Side-chain edits to an antibody Fv modeled against an FtsJ domain-containing protein

Target, a bacterial ribosomal RNA methyltransferase FtsJ domain-containing protein, possibly a single domain of it: MGNSGLFVQLPQAMDIDRHFVSRAGYKLQHALDTFGIGVTGKICADLGSSTGGFTDCLLQNGAARIYSIDTAYGQLDWHLRNDPRVVILERTNALHAVLPEKVSFVSCDVGWTTQRLILPAALSLLSVPGDVVSLLKPHYEIKKSPVSVVFAHTVLDQVIKQLADKGIRVKQAIPSPLAGQKGGNPEFLLWIPKS

Starting antibody Fv: VH: QVQLKESGPGLVAPSQSLSITCTVSGFSFTSYRLNWVRQPPEKGLEWLGMITSLGYTSYNSALKSRLSITKDNSKSQVFLKMNSLQTDDTARYYCAMFVPDIRTEYWGQGTLVTVSA VL: NIMMTQSPSSLAVSAGEKVTMSCKSSQSLRYSGVESNYLAWYQQKPGQSPKLLIYWTSDRASGVPDRFTGSGSGTDFTLTINSVQTEDLAVYYCHQFLTSQTFGGGTKLEIK

Predicted starting complex, target first:
């Protein structure tokens, strides 16, 4: 499985197989593949959608509806904005978002927000069974950049322990195939099922 | 229904190359990873490598220099190439694909490749 | 590569008996501080292709009967069949998928 490569090659070498509106799409696709999570026909939420890389990834994997949530306005790519499967919730704080229905999958990439804050909110949106995939950025957890690969793993371990102390069980974690934009910081993808 | 079928040469001479095609039918495979596994006669399983939905490959480290996995999404086909065959490469070669949506892994029936002078 | 050692190499039991088989890895299959491990179990009946039974240590694939359970952590893993049925005659392989995937040597189960 792709897990044997904890740090995979950057996606520039794969430009013909699948394209997303942003680099974030490749991060989520890697997690879906590696964790073995399917979203076909599911109602999903994308917390911190920005340009819509995660939303686009969910659409291309067959999601039936996606609540695309961001505090900003106008960031979502034009094609996603016009897709009838996408429900746009701009100027909305992901920590306090209220949806008209429970979802069965949540993706998280919320700026300057720790996992300890975003995961309880994401789990509250989920039906049972459901899954959260969350992008952990070590530099958000410690508010310091840049972060070395070794120290990033130290931060990851600390966050997993903190979440466990709060009853939030991380089933698996993997390194992101891409580092953070321009800062080069290592990132991780977390899988939190709700059963 | 979803089916995977391997097709290959059957008999290959030592030092030659092997090419095997896995054809996926009854399902769109573009969103899933595909693995190659072989089994020598009366022996256990050996993973050869895989290709992800995004086209990344990973190989068995002992065999990496001899292996190449590619795919053609438009034909629903994945290709295994192995160079410099020896008699101990005689095995049944399988392709397998995990479909997370239904929590099922599909396997082909495998194709026997015999390496003999 | 991570070596996977299975024991016993073979066993024979009567239908209805409980069986337990062991799989040991040469290094931990646990990534960082997470609880789940990169371990799967496969069943191969005579003349058939392998079949995925369990992945992520304990998650049953679709259609796998409840009598099959997986457990363990770190380097020690177990497949248990609570009440063996005649159709369970097979070789069982453990499989690590943390890095450069490897299979164990197999445990052959026979029904008396």
């Amino acid at each position: 499985m792709g897990n044997s490569g904890l740090f995979v090659q950057l996606p520039q070498a794969m430009d013909i197989d699948r394209h997303f509106v942003s680099r974030a799409g490749y991060k989520l696709q890697h997690a879906l593949d590696t964790f073995g999570i399917g979203v076909t026909g599911k109602i999903c939420a994308d917390l911190g959608s920005s340009t819509g890389g995660f939303t686009d990834c969910l659409l291309q994997n067959g999601a039936a509806r996606i609540y695309s949530i961001d505090t900003a306005y106008g960031q979502l790519d034009w094609h996603l904005r016009n897709d009838p499967r996408v429900v746009i919730l701009e100027r909305t704080n992901a920590l306090h978002a209220v949806l008209p229905e429970k979802v069965s999958f949540v993706s998280c990439d919320v700026g300057w927000t720790t996992q300890r804050l975003i995961l309880p909110a994401a789990l509250s949106l989920l039906s049972v069974p459901g899954d959260v995939v969350s992008l952990l950025k070590p530099h958000y957890e410690i508010k310091k950049s840049p972060v070395s690969v070794v120290f990033a793993h130290t931060v990851l371990d600390q966050v997993i322990k903190q979440l466990a102390d709060k009853g939030i069980r991380v089933k698996q974690a993997i390194p992101s195939p891409l580092a953070g934009q321009k800062g080069g910081n290592p990132e991780f993808l977390l899988w939190i099922p709700k059963s | 229904q979803v089916q995977l079928k391997e097709s290959g040469p059957g008999l290959v001479a030592p030092s030659q190359s092997l090419s095997i095609t896995c054809t996926v039918s009854g399902f769109s495979f573009t969103s899933y990873r595909l693995n190659w596994v072989r089994q020598p006669p009366e022996k256990g399983l050996e993973w050869l490598g895989m290709i992800t939905s995004l086209g990344y490959t990973s190989y068995n480290s002992a065999l990496k220099s001899r292996l190449s996995i590619t795919k053609d999404n438009s034909k629903s086909q994945v290709f295994l190439k192995m160079n410099s065959l020896q008699t101990d490469d005689t095995a049944r070669y399988y392709c397998a694909m995990f479909v997370p949506d239904i929590r099922t892994e599909y396997w082909g029936q495998g194709t026997l490749v015999t390496v003999s002078a | 590569n991570i070596m996977m050692t299975q024991s016993p190499s073979s066993l024979a039991v009567s239908a209805g008996e409980k069986v337990t088989m062991s799989c040991k890895s040469s290094q931990s299959l646990r990534y960082s501080g997470v609880e789940s491990n990169y371990l799967a179990w496969y069943q191969q009946k005579p003349g058939q292709s392998p079949k995925l039974l369990i992945y992520w240590t304990s998650d049953r694939a679709s259609g796998v009967p409840d009598r099959f359970t997986g457990s363990g952590s770190g380097t020690d893993f177990t497949l248990t069949i609570n009440s063996v049925q005649t159709e369970d005659l097979a070789v069982y392989y453990c499989h690590q998928f943390l890095t450069s995937q490897t299979f164990g040597g197999g445990t052959k189960l026979e029904i008396k």

Heavy- and light-chain residues carry the prefixes H: and L:, and unprefixed residues belong to the target. Numbering is sequential along each chain. All structures and binding outcomes were computed, and none was measured.

The site spanned two neighboring regions. The heavy chain lay against the helix bearing Tyr26, Gln29 and Asp33, the loop from Gly36 to Thr40, and the N-terminal loop. The light chain covered the strand from Lys171 to Pro175 and the helix bearing His153 and Asp157, with CDR-L3 reaching toward Ser4. Each variant was made from and compared with the current lead, initially the starting Fv.

1. L:L98N replaced a CDR-L3 leucine that only grazed Asn3 and Ser4. The modeled complex suggested much looser binding than for the current lead, and the edit was dropped. The variant could not be placed reliably on the target. Such marginal contacts did not explain so large a loss, although the nonpolar leucine may have helped to shape its own loop.

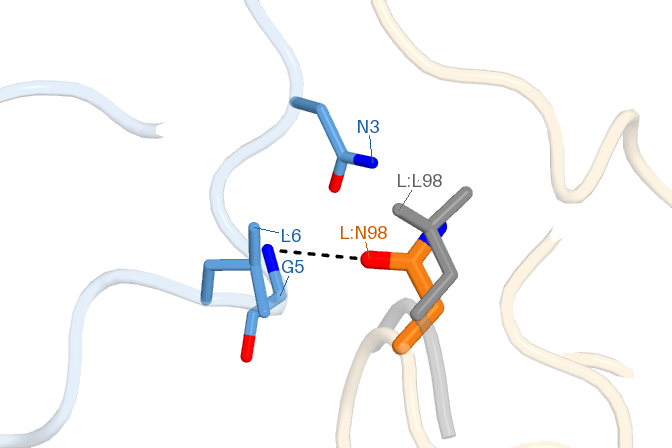
L:L98N near Asn3, Gly5 and Leu6, with the old side chain in gray, the new one in orange and target residues in blue. In every panel, a dashed line is a polar contact in that particular model; the text counts only contacts that most of the models share.

2. L:Y38E changed a CDR-L1 tyrosine that packed against Gln172 and hydrogen-bonded to it. The predicted verdict was strongly destabilizing for binding, and the lead was unchanged. No dependable binding geometry emerged. Glutamate probably could not replace the broad face of the ring, and its charge would be costly to bury beside an uncharged stretch of the strand.

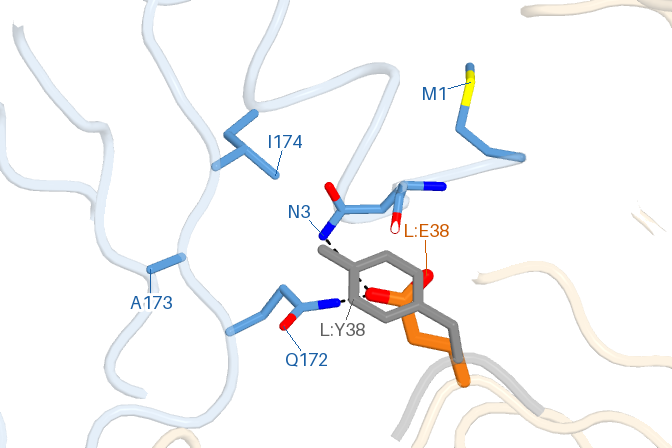
L:Y38E with Gln172, Ala173 and Ile174, and the N-terminal residues Met1 and Asn3.

3. L:Y38H put histidine in place of the same tyrosine against Gln172. Taken on its own, the edit appeared to disfavor predicted binding strongly, and it was set aside. The model again left the orientation of the Fv uncertain. Aromatic character alone was apparently insufficient, perhaps because the smaller, more polar imidazole covered the strand less well.

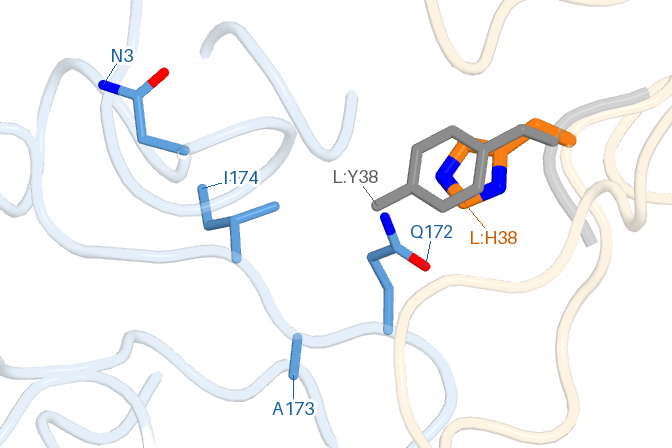
L:Y38H beside Asn3, Gln172, Ala173 and Ile174.

4. H:L54F+L:Y38P paired another replacement of that tyrosine with an edit in CDR-H2, where H:Leu54 packed against Met14, Arg18, Tyr26 and Gln29. Modeling suggested that the pair greatly loosened binding, so neither edit was kept. There was no trustworthy complex to inspect. Phenylalanine may have crowded the leucine's niche, while proline removed the aromatic ring and constrained the CDR-L1 backbone. Their contributions could not be separated.

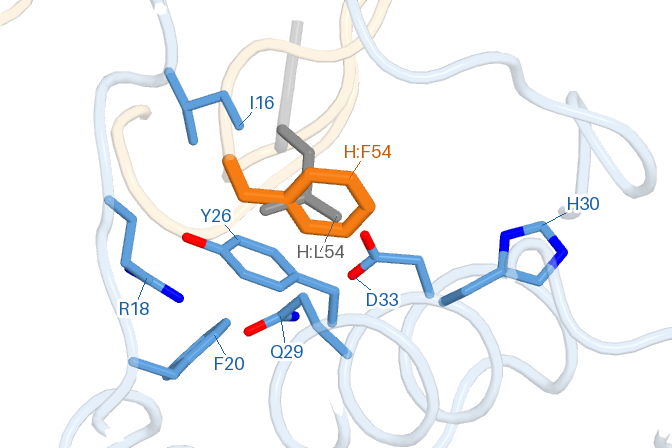
H:L54F among target residues including Arg18, Phe20, Tyr26 and Gln29.

5. L:T99I altered a CDR-L3 threonine that hydrogen-bonded to the backbone of Ser4. The change was computed to be destabilizing for binding and was not retained. L:Ile99 packed on Gly5 but had no hydroxyl to offer the backbone. The H:Ser58 hydrogen bond to Ser4 and the packing of L:Tyr31 on Leu6 also disappeared, suggesting that the threonine had helped to position the target's N-terminal loop.

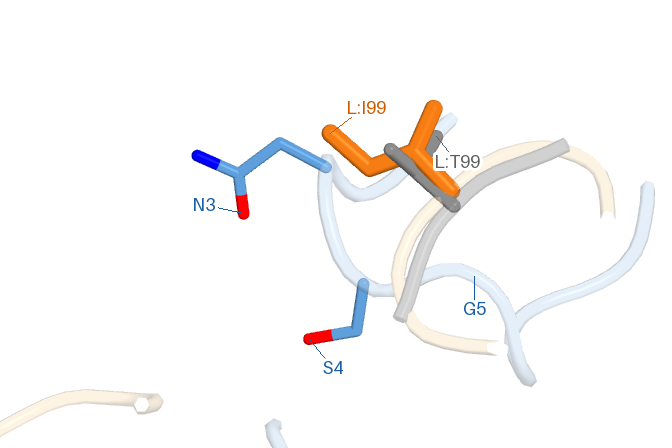
L:T99I next to Asn3, Ser4 and Gly5.

6. L:S36D changed a CDR-L1 serine that lay against Lys171 and Gln172 and hydrogen-bonded to Gln172 through its own backbone. Alone, this edit appeared highly unfavorable for modeled binding, and the lead stood. The variant found no well-defined position on the target. A carboxylate near Lys171 might have seemed attractive, but that lysine already formed a salt bridge with L:Asp59. Aspartate may also have been too large or too strongly hydrated for so close an approach to the strand.

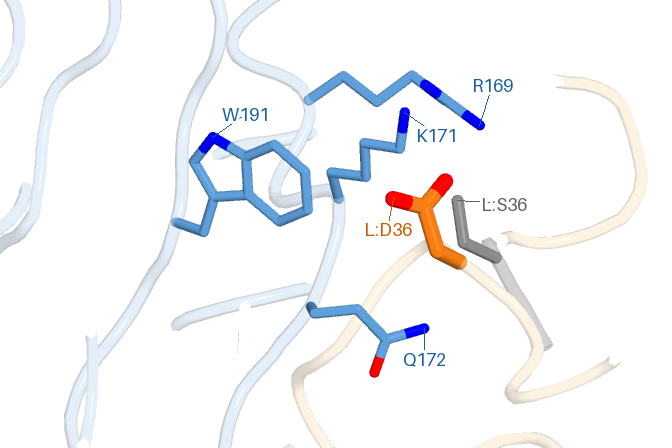
L:S36D overlaid on the earlier design's pose, with Arg169, Lys171, Gln172 and Trp191.

7. L:V34A+L:E35V edited adjacent CDR-L1 residues. L:Val34 packed along Val170 to Ala173, whereas L:Glu35 only brushed Arg169, Val170 and Lys171. The modeled complex suggested much tighter binding, and this variant became the current lead. L:Ala34 packed only on Gln172, while L:Val35 packed on Arg169 and Lys171 and formed a backbone-to-backbone hydrogen bond with Val170. Elsewhere, L:Ser32 gained packing on Leu156 and H:Leu54 on Phe20, H:Arg33 exchanged packing on Asp33 for a hydrogen bond to its backbone, and H:Ser58 lost its bond to Ser4. A smaller residue followed by a strand-favoring valine plausibly let the loop pair with the target's backbone, although neither edit was tested alone.

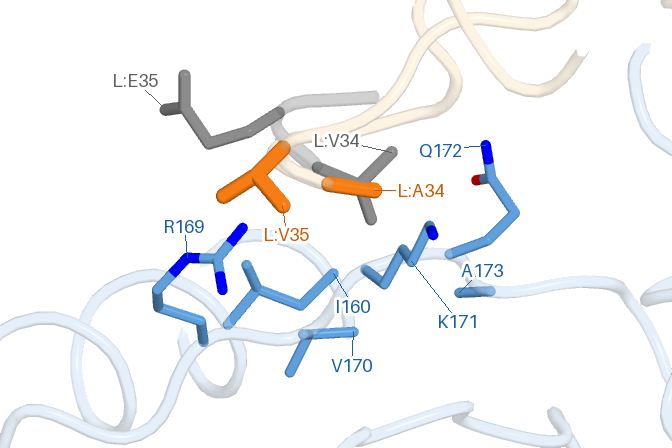
L:V34A+L:E35V alongside Ile160 and the segment from Arg169 to Ala173.

8. H:F98Y added a hydroxyl to a CDR-H3 phenylalanine that packed on Gly36. The prediction classed it as stabilizing for binding, and it was carried forward in the new lead. H:Tyr98 still packed on Gly36 and showed no new hydrogen bond to the target. H:Tyr56 gained packing on Pro177, while the contacts of H:Ser31 with Arg18 and H:Leu54 with Phe20 were lost. These shifts did not clearly account for the improvement.

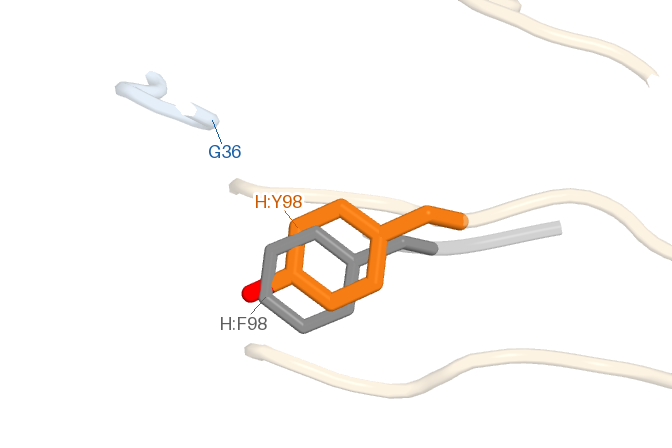
H:F98Y next to Gly36.

9. H:R33L replaced a CDR-H1 arginine that hydrogen-bonded to Thr34 in the current lead. In isolation, the edit appeared to disfavor computed binding severely, and it was discarded. The model could not settle on a binding mode. Leucine lacks the reach, charge and hydrogen-bond donors of arginine, any of which could have mattered at the polar helix end formed by Asp33 and Thr34.

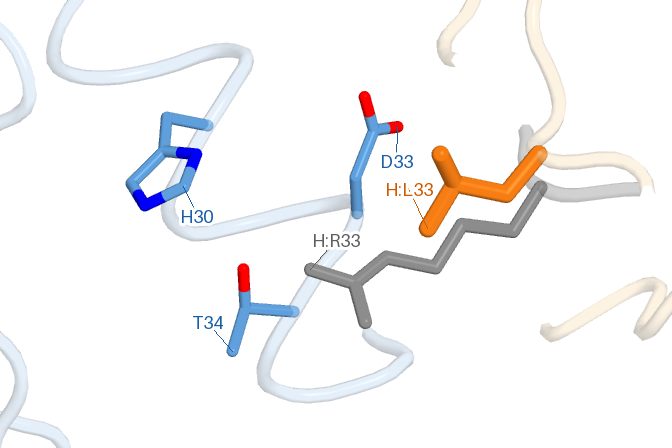
H:R33L overlaid on the earlier design's pose, with His30, Asp33 and Thr34.

10. L:Y31I changed a CDR-L1 tyrosine that hydrogen-bonded to His153 and packed against His153, Leu156, Ala173, Ile174 and Pro175. Modeling pointed to far looser binding, and the tyrosine was kept. No credible placement of the variant was obtained. The tyrosine had bridged helix and strand, and a shorter, branched side chain probably could neither span that gap nor satisfy the histidine.

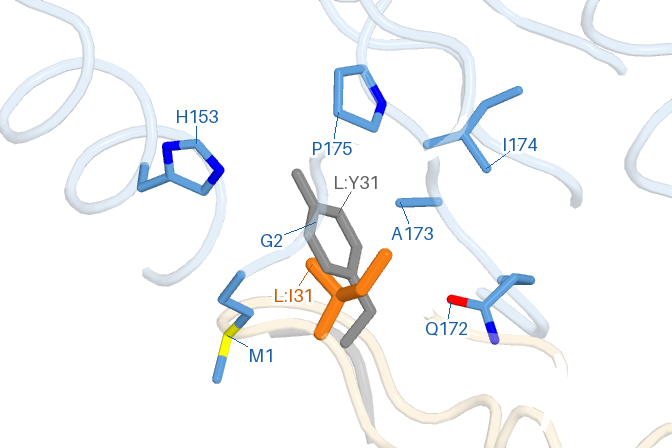
L:Y31I overlaid on the earlier design's pose, near His153 and the strand from Gln172 to Pro175.

11. H:S53T+L:Y38Q altered a CDR-H2 serine hydrogen-bonded to Asp33, together with L:Tyr38, which now packed on Gln172 and hydrogen-bonded to the backbone of Ala173. The computed verdict on the pair was destabilizing for binding, and the lead remained. H:Thr53 kept the Asp33 bond and added packing on Arg18 and Gln29. L:Gln38 made only glancing contact with Gln172, and L:Tyr31 lost its packing on Leu156. Given the earlier results at L:Tyr38, removal of the ring was the likelier cause, but the threonine was not assessed separately.

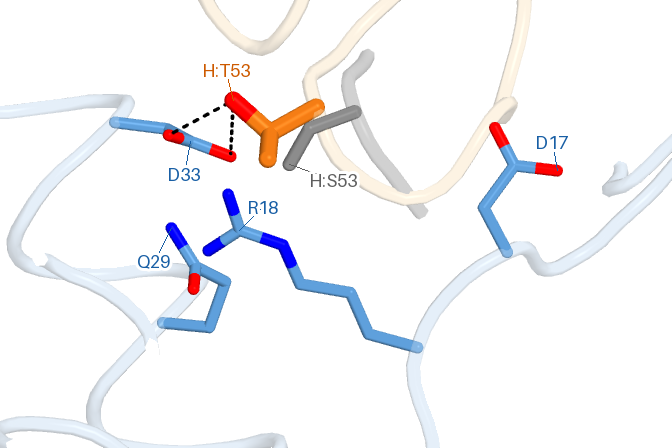
H:S53T with Asp17, Arg18, Gln29 and Asp33.

12. H:F29G+H:D101E changed a CDR-H1 phenylalanine with no persistent target contact and a CDR-H3 aspartate. The aspartate packed on Gly38 and hydrogen-bonded to Thr40 and to the backbone of Val39 and Thr40. Taken together, the edits appeared roughly neutral for predicted binding and were not adopted. H:Glu101 packed on Gly38 and Thr40 and still bonded to Thr40, but lost the backbone bonds. H:Gly29 stayed out of steady contact, while new hydrogen bonds linked H:Thr30 to Arg18 and Asn61, and H:Ser31 to Asp33. Gains in CDR-H1 may have offset a poorer fit of the longer acid.

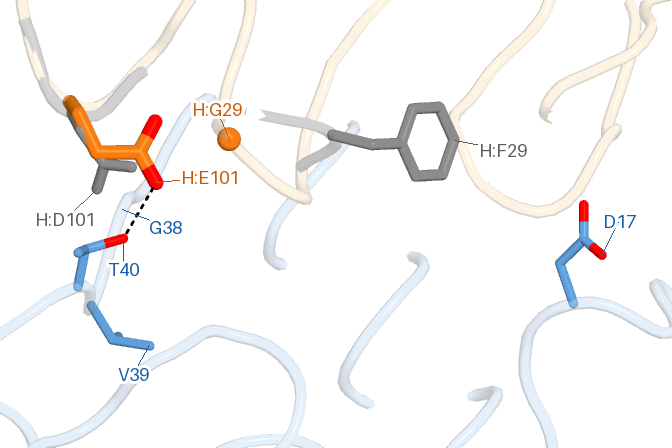
H:F29G+H:D101E with Asp17, Gly38, Val39 and Thr40.

13. H:L54K+L:S32G replaced the CDR-H2 leucine, now packed on Tyr26 and Gln29, and a CDR-L1 serine that packed on Leu156 and hydrogen-bonded to Asp157. The model suggested a marked loosening of binding, and both edits were rejected. The arrangement of the complex was too uncertain to assign contacts. Lysine brought positive charge into a packing position near Arg18, while glycine removed a hydroxyl and made the loop more flexible. Either could have been responsible.

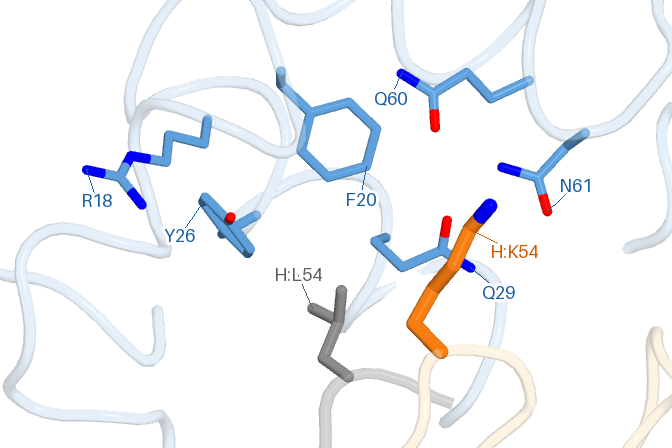
H:L54K among target residues including Arg18, Phe20, Tyr26 and Gln29.

14. L:G33S+L:Y38F edited a CDR-L1 glycine at the fringe of Asp157 and Ile160, and the tyrosine that contacted Gln172 and the Ala173 backbone. The pair was predicted to be stabilizing for binding and became the current lead. L:Ser33 hydrogen-bonded to Asp157 through both side chain and backbone and packed on Ile160 and Lys161. L:Phe38 retained the packing on Gln172 without the Ala173 bond. H:Ser31 regained its bond to Arg18, and H:Arg33 and H:Asn35 packed on Asn3 and Met1, respectively. The serine's helix contacts offered a plausible source of the gain, though the edits were not separated. At L:Tyr38, the ring seemed to matter more than the hydroxyl.

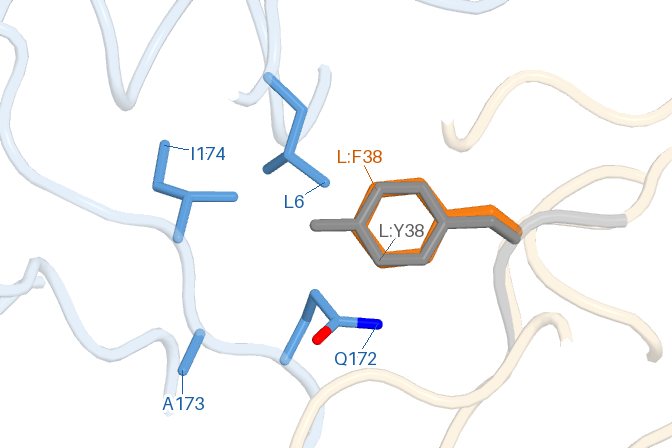
L:Y38F beside Leu6, Gln172, Ala173 and Ile174.

The best design overall was variant 14, which carried H:F98Y+L:G33S+L:V34A+L:E35V+L:Y38F. Its interface was modeled with confidence, and its predicted binding was far better than that of the starting Fv.

Final sequence: VH: QVQLKESGPGLVAPSQSLSITCTVSGFSFTSYRLNWVRQPPEKGLEWLGMITSLGYTSYNSALKSRLSITKDNSKSQVFLKMNSLQTDDTARYYCAMYVPDIRTEYWGQGTLVTVSA VL: NIMMTQSPSSLAVSAGEKVTMSCKSSQSLRYSSAVSNFLAWYQQKPGQSPKLLIYWTSDRASGVPDRFTGSGSGTDFTLTINSVQTEDLAVYYCHQFLTSQTFGGGTKLEIK

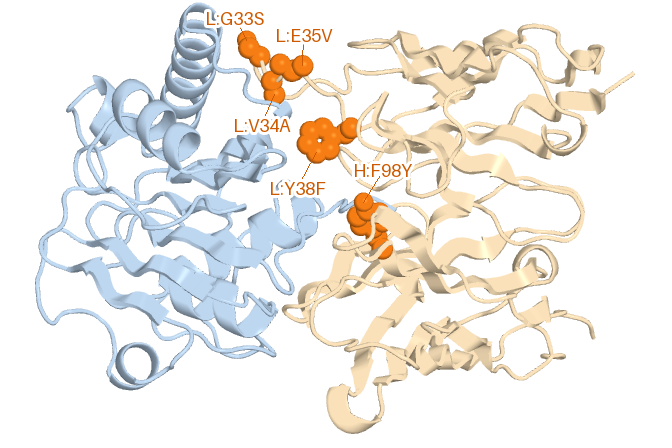
The whole final complex, with the target in pale blue, the Fv in pale orange and side chains differing from the start as orange spheres.

The predictions favored a CDR-L1 fitted closely to both the Lys171 strand and the His153 helix. L:Tyr31 bridged the two, small hydroxyl-bearing L:Ser33 engaged Asp157, and L:Ala34 with L:Val35 accompanied backbone pairing at Val170 and Lys171. Small, neutral L:Ser36 and a six-membered aromatic ring at L:38 suited Gln172. L:Trp56 and L:Asp59 supplied aromatic packing and a salt bridge around Lys171, although neither was varied.

On the heavy chain, the models favored a long hydrogen-bond donor, H:Arg33, at the Asp33 helix end and tyrosine at H:98. The design also retained a hydroxyl at H:53 for Asp33, leucine at H:54 against Tyr26 and Gln29, and an acid at H:101 for Thr40. Met1 nestled between the two chains in the final model, but contacts with a possibly flexible terminus warranted caution.

The predictions argued against an acid at L:36, glutamate or histidine at L:38, and aliphatic replacements for L:Tyr31, H:Arg33 or L:Thr99. Asparagine at L:98 was also disfavored, despite the leucine's slight initial contact. Phenylalanine or lysine at H:54, glycine at L:32 and proline or glutamine at L:38 fared poorly too, but each was tested only alongside another edit.